Reading side chains in a minibinder for D-aminoacyl-tRNA deacylase 2

The target, D-aminoacyl-tRNA deacylase 2 from jawed vertebrates: MKARVVLQQCLHARLQVKPPDEESEAEWVEVNRGMVIYICFFKGATEDLIPKMVNTLLNVKLCETESGKFTSVLQLPGSVLIVPQATLGGKPKGRGMQYHGNIGKDEGLKLYETFVSLCQSELSSCKNSDILTEVKHGTYGNRQVLKLDTNGPYTHLMEF

The starting binder, 85 residues long: MLEKIIEKAVEVAEALAEKYKGQEIDREIMLVKVNVRGEEISLYVSIREKDGIPYFRVNFKYKGKPRNVDIIIDENGKVLSVVVN

Modelled complex:
């Protein structure tokens, strides 16, 4: 296993990418209808994995339409919020968690950036519709606040 | 260096167009590794469609930044346009 992903449908989601300080308010990114993708890479993950992940995640029929049928986020069309979530790599030990299988920070960042950029590229090619779709993402290695309105929540675990 | 990567991207798109001529291709991203001046470059290639016209999108990293090129190839395998983004 080289990566773990959790998917949730969303009606709206906001992710704090910069916390507030004494002189400025917090900065947020947000998406409307679409999916939130939480992602963790493990040791041994390589760039060969990224096309497989993007192909699977953007095409899986997990988004409920008005008719009650399920479609992919690309065909909905919907937006994507990508959340780096190293804690998905945790294994319980005693009353704590261990993360020894997680990829190194530098290697993980490179894979994360590639994953984000390919998702952005895929969604940008669907601009033929009247619906504006976006890819937003959190900063790799940062702790960030998430606010999520979900319709279901239709939470799925996928492993690569 | 960038021009050489784009030349390789066009070559890859031409080869894929010939290989899958007359076939329906899923809109899946493929990783194709090429050598440019002794350096291995990862090309992420997918087939897209805009207004009924199929095209190849090739994503790659150049000087640490994501770049892409869109390549339109006609039904006979001839390159009609190359758009660098």
């Amino acid at each position: 296993m080289k990566a773990r992903v959790v998917l949730q449908q969303c009606l709206h989601a906001r992710l704090q990418v910069k916390p507030p300080d004494e002189e400025s308010e917090a900065e947020w990114v947000e998406v409307n209808r679409g999916m939130v993708i939480y992602i963790c890479f493990f040791k041994g993950a390589t760039e060969d994995l990224i096309p497989k992940m993007v192909n699977t995640l953007l095409n899986v029929k997990l988004c409920e339409t008005e008719s009650g049928k399920f479609t992919s986020v690309l065909q909905l069309p919907g937006s994507v919020l990508i959340v780096p979530q190293a804690t998905l790599g945790g294994k319980p030990k005693g009353r704590g968690m261990q993360y020894h299988g997680n990829i190194g920070k530098d290697e993980g960042l490179k894979l994360y950036e590639t994953f984000v950029s390919l998702c952005q590229s895929e969604l940008s090619s669907c601009k033929n519709s009247d619906i504006l779709t976006e890819v937003k993402h959190g900063t790799y290695g940062n702790r960030q606040v998430l606010k999520l309105d979900t319709n279901g929540p239709y939470t799925h675990l996928m492993e690569f | 260096m960038l021009e050489k990567i784009i030349e390789k991207a066009v070559e890859v798109a031409e080869a894929l167009a010939e290989k899958y001529k007359g076939q329906e291709i899923d809109r899946e991203i493929m990783l194709v590794k090429v050598n440019v001046r002794g350096e291995e470059i990862s090309l992420y290639v997918s087939i897209r469609e805009k207004d009924g016209i199929p095209y190849f999108r090739v994503n790659f990293k150049y000087k640490g930044k994501p770049r892409n090129v869109d390549i339109i190839i006609d039904e006979n395998g001839k390159v009609l346009s190359v758009v660098v983004n």

The binder lays a beta sheet across a largely helical site. Target Pro51, Val54 and Leu118 offer nonpolar surface, bordered by acidic Glu47, Asp48 and Glu122 and by several serines. All structures and binding outcomes here are computed, with nothing measured. Each mutant carries one or more swaps in the binder and is compared with the incumbent, the best design so far.

Q: Binder Tyr44 packs against target Pro51, Thr114 and Leu118, while binder Arg48 forms a salt bridge with target Glu122 and hydrogen bonds with Ser121 and Ser125. What do Y44H and R48H do together?

A: The modelled interaction gets weaker. His44 hydrogen-bonds to target Glu47 but leaves Thr114, and His48 keeps hydrogen bonds without the salt bridge. Binder Lys33 also loses its salt bridge. Reduced packing or lost charge pairing could be responsible.

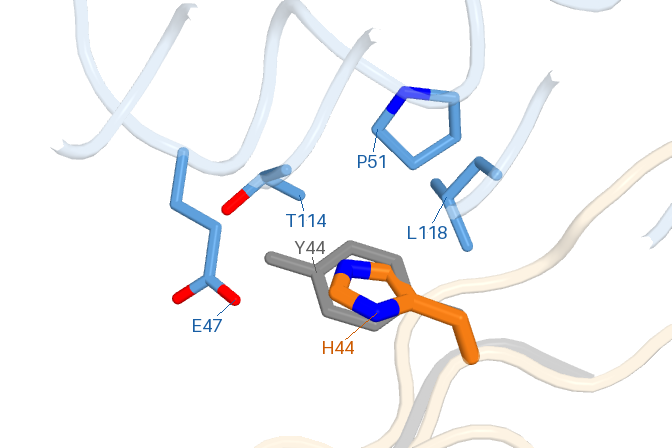
Y44H near target Glu47, Pro51, Thr114 and Leu118, with the old side chain gray, the new one orange and target residues blue. Only one of the repeated predictions is pictured each time, with dashes for its possible hydrogen bonds; the description keeps to bonds found in a majority of the models.

Q: On strand 3, binder Asn59 touches target Leu118 and hydrogen-bonds to Ser121. How does N59L fare?

A: By the model it is more likely to bind, and it becomes the incumbent. Leu59 packs against target Ser117, Leu118 and Ser121. Burying a nonpolar side chain beside the target's leucine is probably worth more than the hydrogen bond given up.

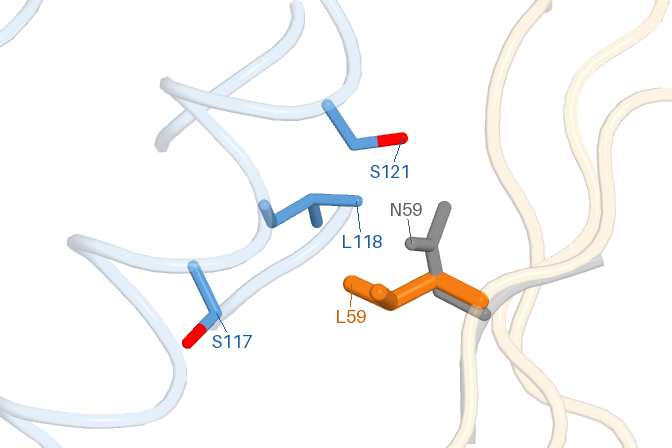
N59L with target Ser117, Leu118 and Ser121.

Q: Binder Ile29 contacts target Pro51, Val54, Asn55, Leu118 and Glu122, and binder Leu59 covers target Ser117, Leu118 and Ser121. What follows from I29V with L59I?

A: The modelled interaction gets much weaker. Val29 no longer reaches target Val54 or Leu118, and Ile59 keeps only Leu118. Both swaps look conservative, yet shortening one side chain and moving the other's branch point seems to loosen the packing. Their shares cannot be separated.

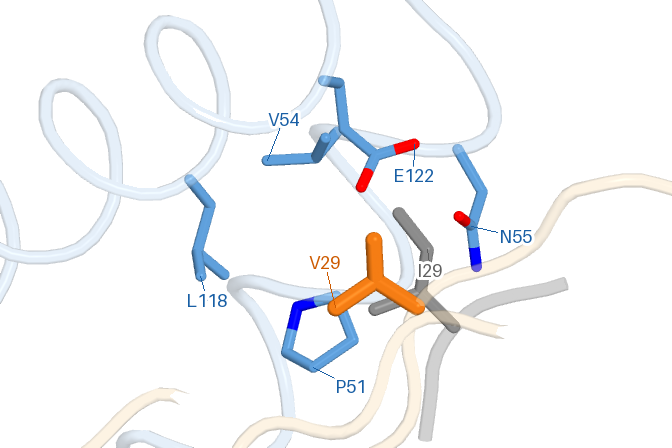
I29V with target Pro51, Val54, Asn55, Leu118 and Glu122.

Q: Binder Glu28 only grazes target Asn55 and Asn59, while binder Leu59 sits on the target helix around Leu118. What about E28G with L59F?

A: This mutant is less likely to bind, by the model. Phe59 keeps leucine's partners and Gly28 still grazes target Asn55, so the contacts explain little. The ring may fit poorly, or glycine may destabilize the strand.

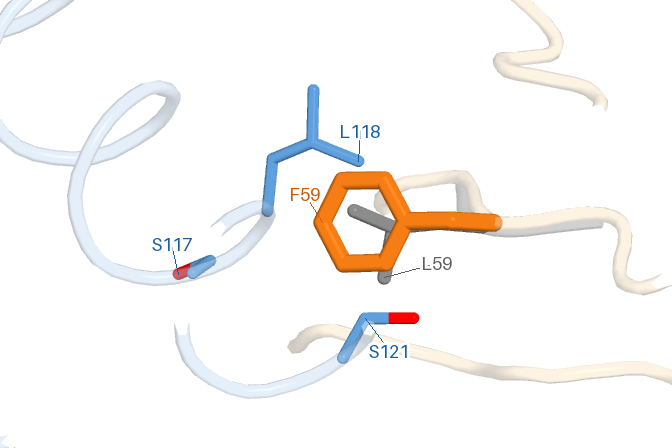
L59F with target Ser117, Leu118 and Ser121.

Q: Binder Leu31 lies against target Glu47 and Asp48, and binder Lys33 forms a salt bridge with that glutamate. How do L31N and K33Y change things?

A: Together they weaken the modelled interaction. Both new residues hydrogen-bond to target Asp48, and Asn31 touches Pro51, but neither holds Glu47. The new bonds apparently fail to repay the lost leucine packing, the lost salt bridge, or both.

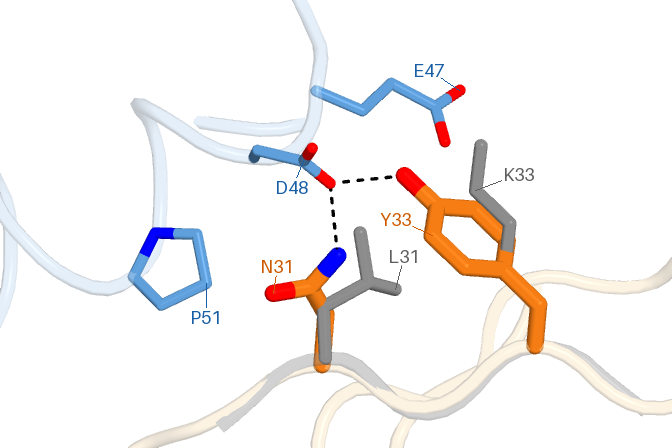
L31N and K33Y with target Glu47, Asp48 and Pro51.

Q: Neither binder Ala13, in the helix, nor Arg67, on strand 4, has a steady target contact. What comes of A13S with R67K?

A: The modelled interaction stays about the same, and the incumbent remains. The new residues also stay clear of the target, which probably explains the tolerance. Binder Arg27 gains contacts with target Leu74 and Glu122, to no evident benefit.

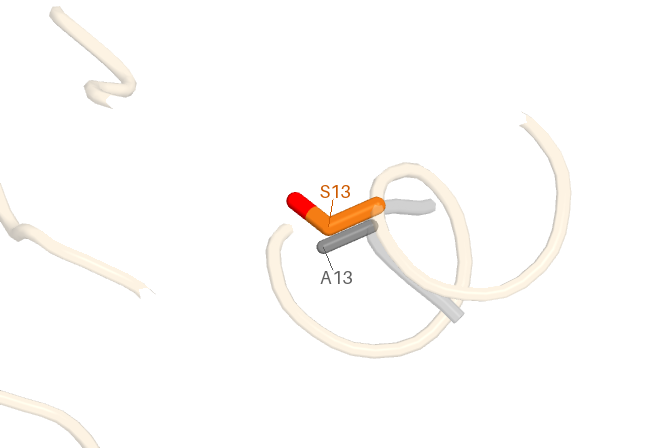
A13S, with no target residue close enough to draw.

Q: Binder Met30 just brushes target Pro51. What is the effect of M30I?

A: The mutant is about as likely to bind, by the model, and is not kept. Ile30 makes the same glancing contact. Side chains alternate sides along a strand, so this one probably points away from the face that binder Ile29 and Leu31 present.

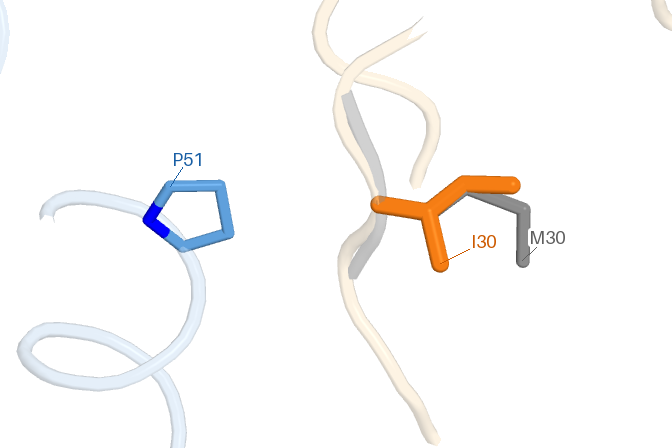
M30I beside target Pro51.

Q: Binder Ile29 rests on target Pro51, Val54 and Leu118, with Asn55 and Glu122 alongside. What happens with I29R?

A: Predicted binding weakens sharply. Arg29 gains a salt bridge to target Glu122 and hydrogen-bonds to Asn55, but loses Val54 and Leu118. Valine lost the same partners, which suggests that covering this nonpolar patch matters more than pairing charges at its edge.

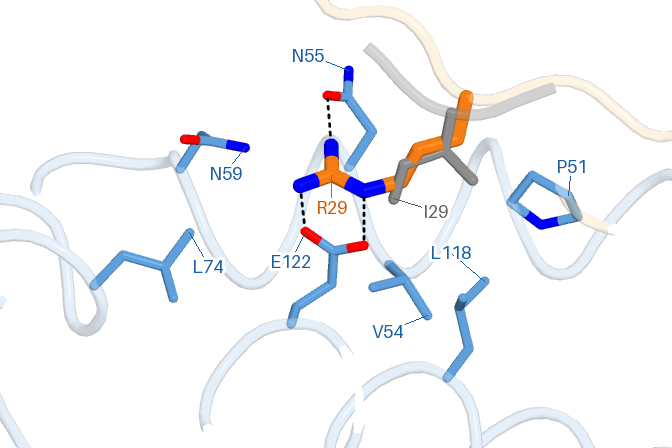
I29R among target Pro51, Val54, Asn55, Asn59, Leu74, Leu118 and Glu122.

Q: Binder Ser42 hydrogen-bonds to target Glu47. Where does S42D leave the design?

A: It is less likely to bind, by the model. Asp42 puts a negative charge close to the target's glutamate. A hydroxyl can donate a hydrogen bond and an ionized carboxylate cannot, so repulsion probably replaces attraction.

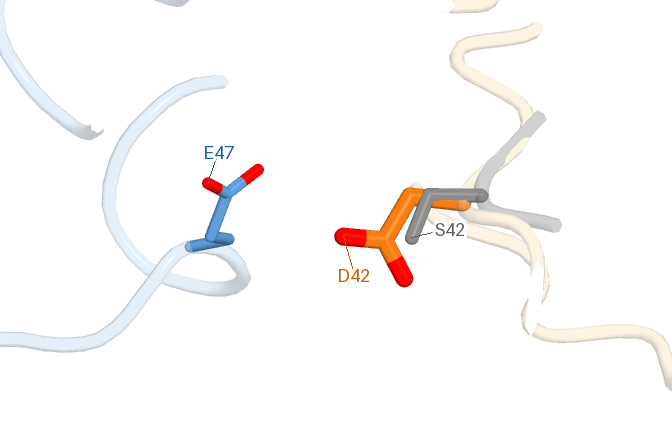
S42D beside target Glu47.

Q: In the incumbent, binder Tyr44 packs on target Pro51, Thr114 and Leu118 and hydrogen-bonds to Glu47. What does Y44G do?

A: The modelled interaction gets far weaker, and the binder cannot be placed with confidence, so no new contacts can be read. Glycine presumably removes a ring that bridges two target helices, and it may also loosen the sheet.

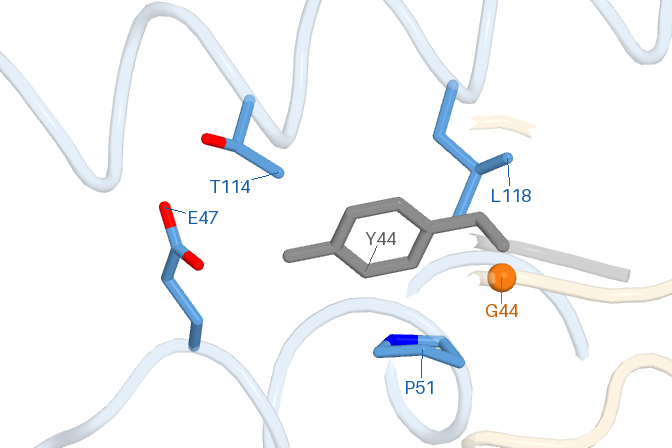
Y44G with target Glu47, Pro51, Thr114 and Leu118.

Q: Binder Leu2 has no steady target contact, while binder Leu59 meets target Ser117, Leu118 and Ser121. How does L2F with L59N compare?

A: A weaker modelled interaction results. Phe2 stays off the target, and Asn59 regains its hydrogen bond to target Ser121 while losing the packing on Ser117. Since this undoes the earlier N59L gain, position 59 is the likely cause.

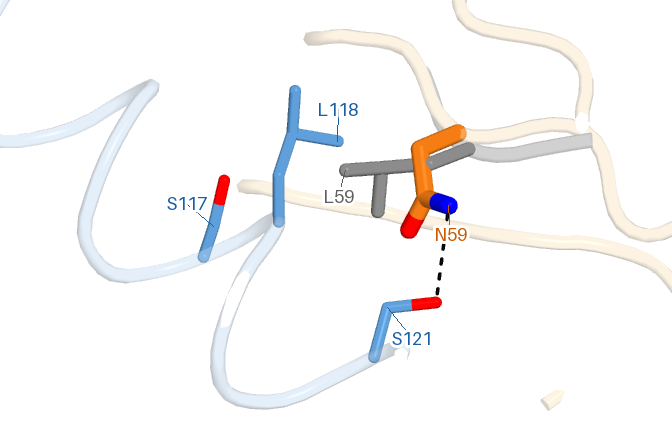
L59N with target Ser117, Leu118 and Ser121.

Q: Binder Leu31 packs against target Glu47 and Asp48. What is predicted for L31Y?

A: By the model, binding becomes much less likely. Tyr31 touches the same residues, but binder Lys33 loses its salt bridge to target Glu47. The larger ring may crowd this corner, though the contacts hardly account for so large a drop.

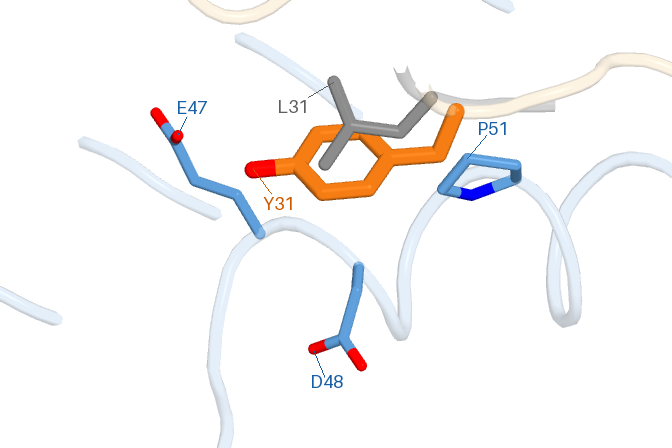
L31Y with target Glu47, Asp48 and Pro51.

Q: Binder Arg57 hydrogen-bonds to target Ser124 and the backbone of Ser121, and binder Leu59 packs beside it on target Ser117, Leu118 and Ser121. What do R57P and L59F bring?

A: The modelled interaction weakens. Pro57 touches target Ser125 but loses arginine's hydrogen bonds, and Phe59 loses Ser121. Proline lacks a backbone NH and may disturb the sheet. Phenylalanine has now appeared in two weaker mutants, though never alone.

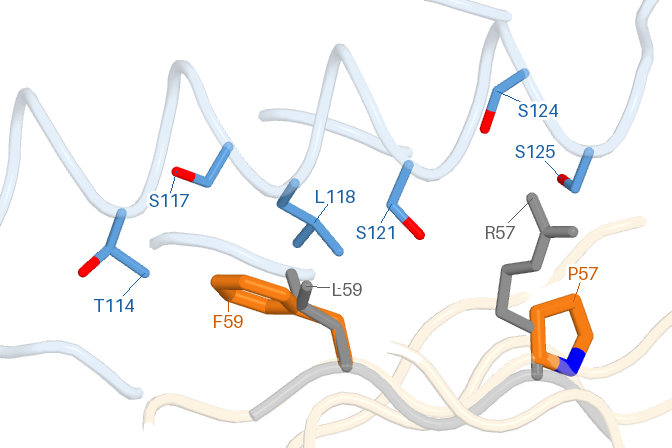
R57P and L59F with target Thr114, Ser117, Leu118, Ser121, Ser124 and Ser125.

Q: Binder Lys33 pairs its charge with target Glu47. What does K33Y do by itself?

A: It leaves the modelled interaction essentially unchanged and is not carried forward. Tyr33 hydrogen-bonds to target Glu47 and packs against it, apparently standing in for the salt bridge. This points to L31N as the likelier source of harm in the earlier pair.

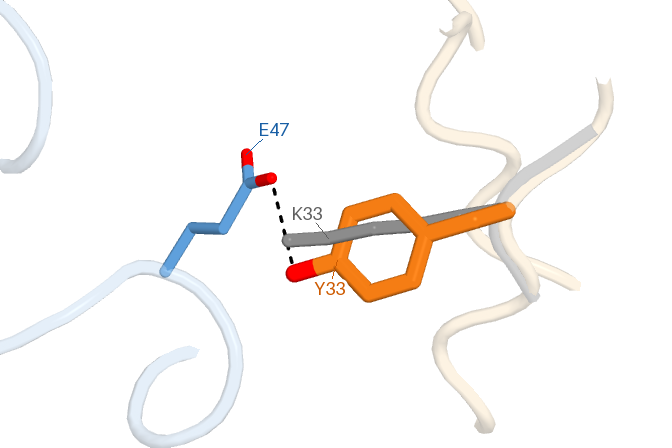
K33Y beside target Glu47.

Q: On strand 4, binder Pro66 rests against target Ser117. How does P66L turn out?

A: The model makes it far less likely to bind. Leu66 still touches target Ser117, but binder Leu59 loses that contact, binder Ile29 stops packing on target Asn55, and binder Ser46 loses its hydrogen bond to target Glu122. Such scattered changes suggest that the whole sheet shifts, perhaps through added bulk or the loss of proline's rigidity.

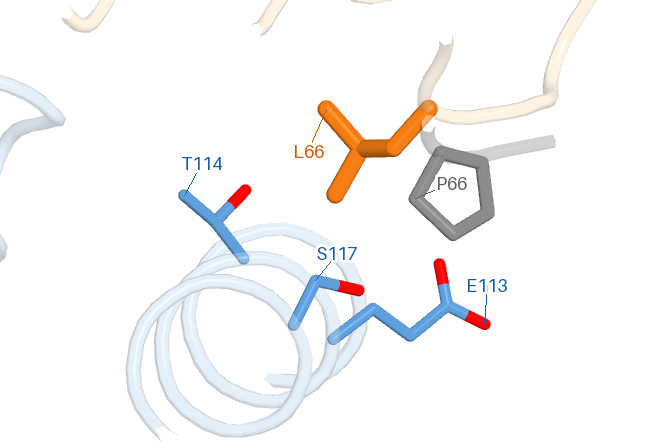
P66L with target Glu113, Thr114 and Ser117.

Q: Binder Glu28 skims target Asn55 and Asn59, and binder Lys50 has no steady target contact. What results from E28D with K50E?

A: The modelled interaction gets stronger, making this mutant the incumbent. Asp28 grazes target Asn55, Glu50 lightly touches target Ser125 and Lys127, and binder Arg27 gains a salt bridge to target Glu122. Replacing a positive charge with a negative one near the target's lysine may help, but these contacts are faint and neither swap is isolated.

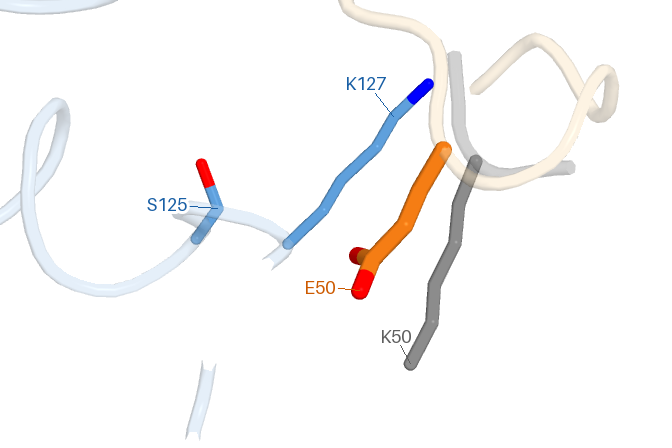
K50E near target Ser125 and Lys127.

Q: Binder Arg48 now forms a salt bridge with target Glu122 and a hydrogen bond to its backbone. What does R48Q change?

A: Predicted binding holds roughly level, and the incumbent stays. Gln48 only skims target Glu122 and Ser125, while binder Arg57 picks up Ser125. The salt bridge seems dispensable here, perhaps because binder Arg27 and Ser46 also engage that glutamate.

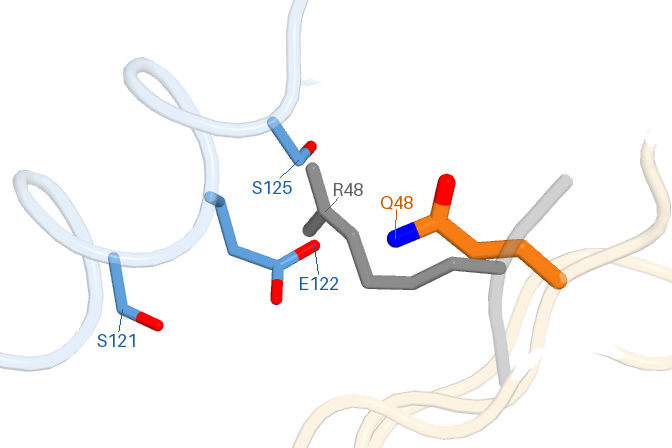
R48Q with target Ser121, Glu122 and Ser125.

Q: Binder Glu50 makes light contact with target Ser125 and Lys127. What is the outcome of E50I?

A: The mutant is less likely to bind, by the model. Ile50 has no steady target contact, and binder Arg48 loses its hydrogen bond to the backbone of target Glu122. This supports a role for the glutamate, perhaps in attracting the target's lysine or positioning the binder's arginine.

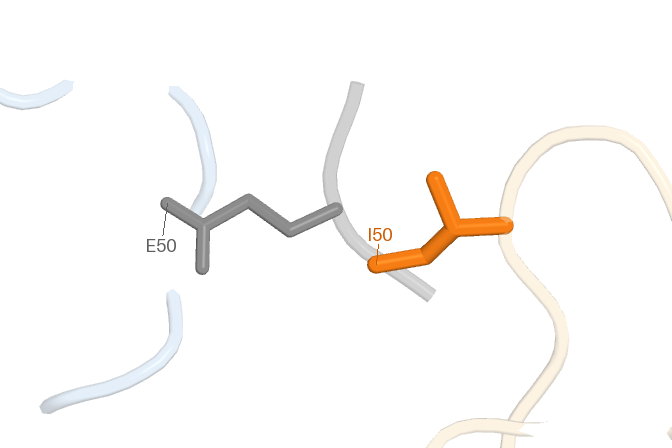
E50I, with the old binder laid onto the new pose and no target residue close enough to draw.

The best design overall carries N59L, E28D and K50E. Its predicted interface is confident, and its modelled interaction is far stronger than the starting binder's.

Its sequence: MLEKIIEKAVEVAEALAEKYKGQEIDRDIMLVKVNVRGEEISLYVSIREEDGIPYFRVLFKYKGKPRNVDIIIDENGKVLSVVVN

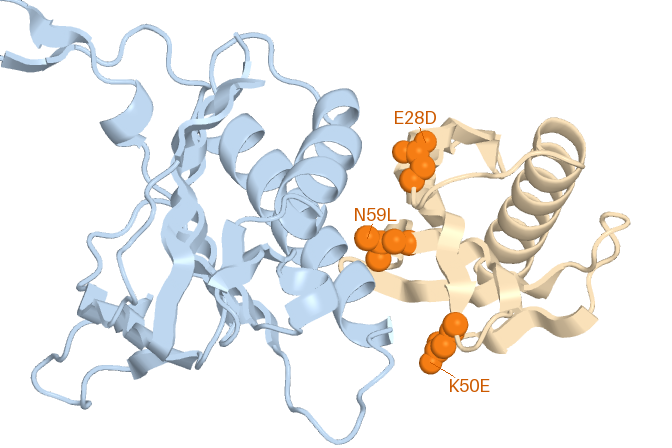
The final complex, with the target pale blue, the binder pale orange and the side chains that differ from the start as orange spheres.

The predictions favor a closely fitted nonpolar center: binder Ile29, Tyr44 and Leu59 gathered around target Leu118, with the first two also covering Pro51. Binder Leu31 and Pro66 flank that center, and both tolerate poorly the larger side chains tried.

At the rim, the predictions favor hydrogen bond donors facing target Glu47, namely serine at binder position 42 and lysine or tyrosine at 33. Binder position 48 accepts arginine or glutamine, and 50 prefers glutamate to isoleucine. Binder Arg57 is worth retaining beside the target's serines, though it is never tested alone.

By the model, a binder should avoid placing an acid against target Glu47, stripping the ring from position 44, or trading the nonpolar packing at 29 and 59 for a salt bridge or hydrogen bond.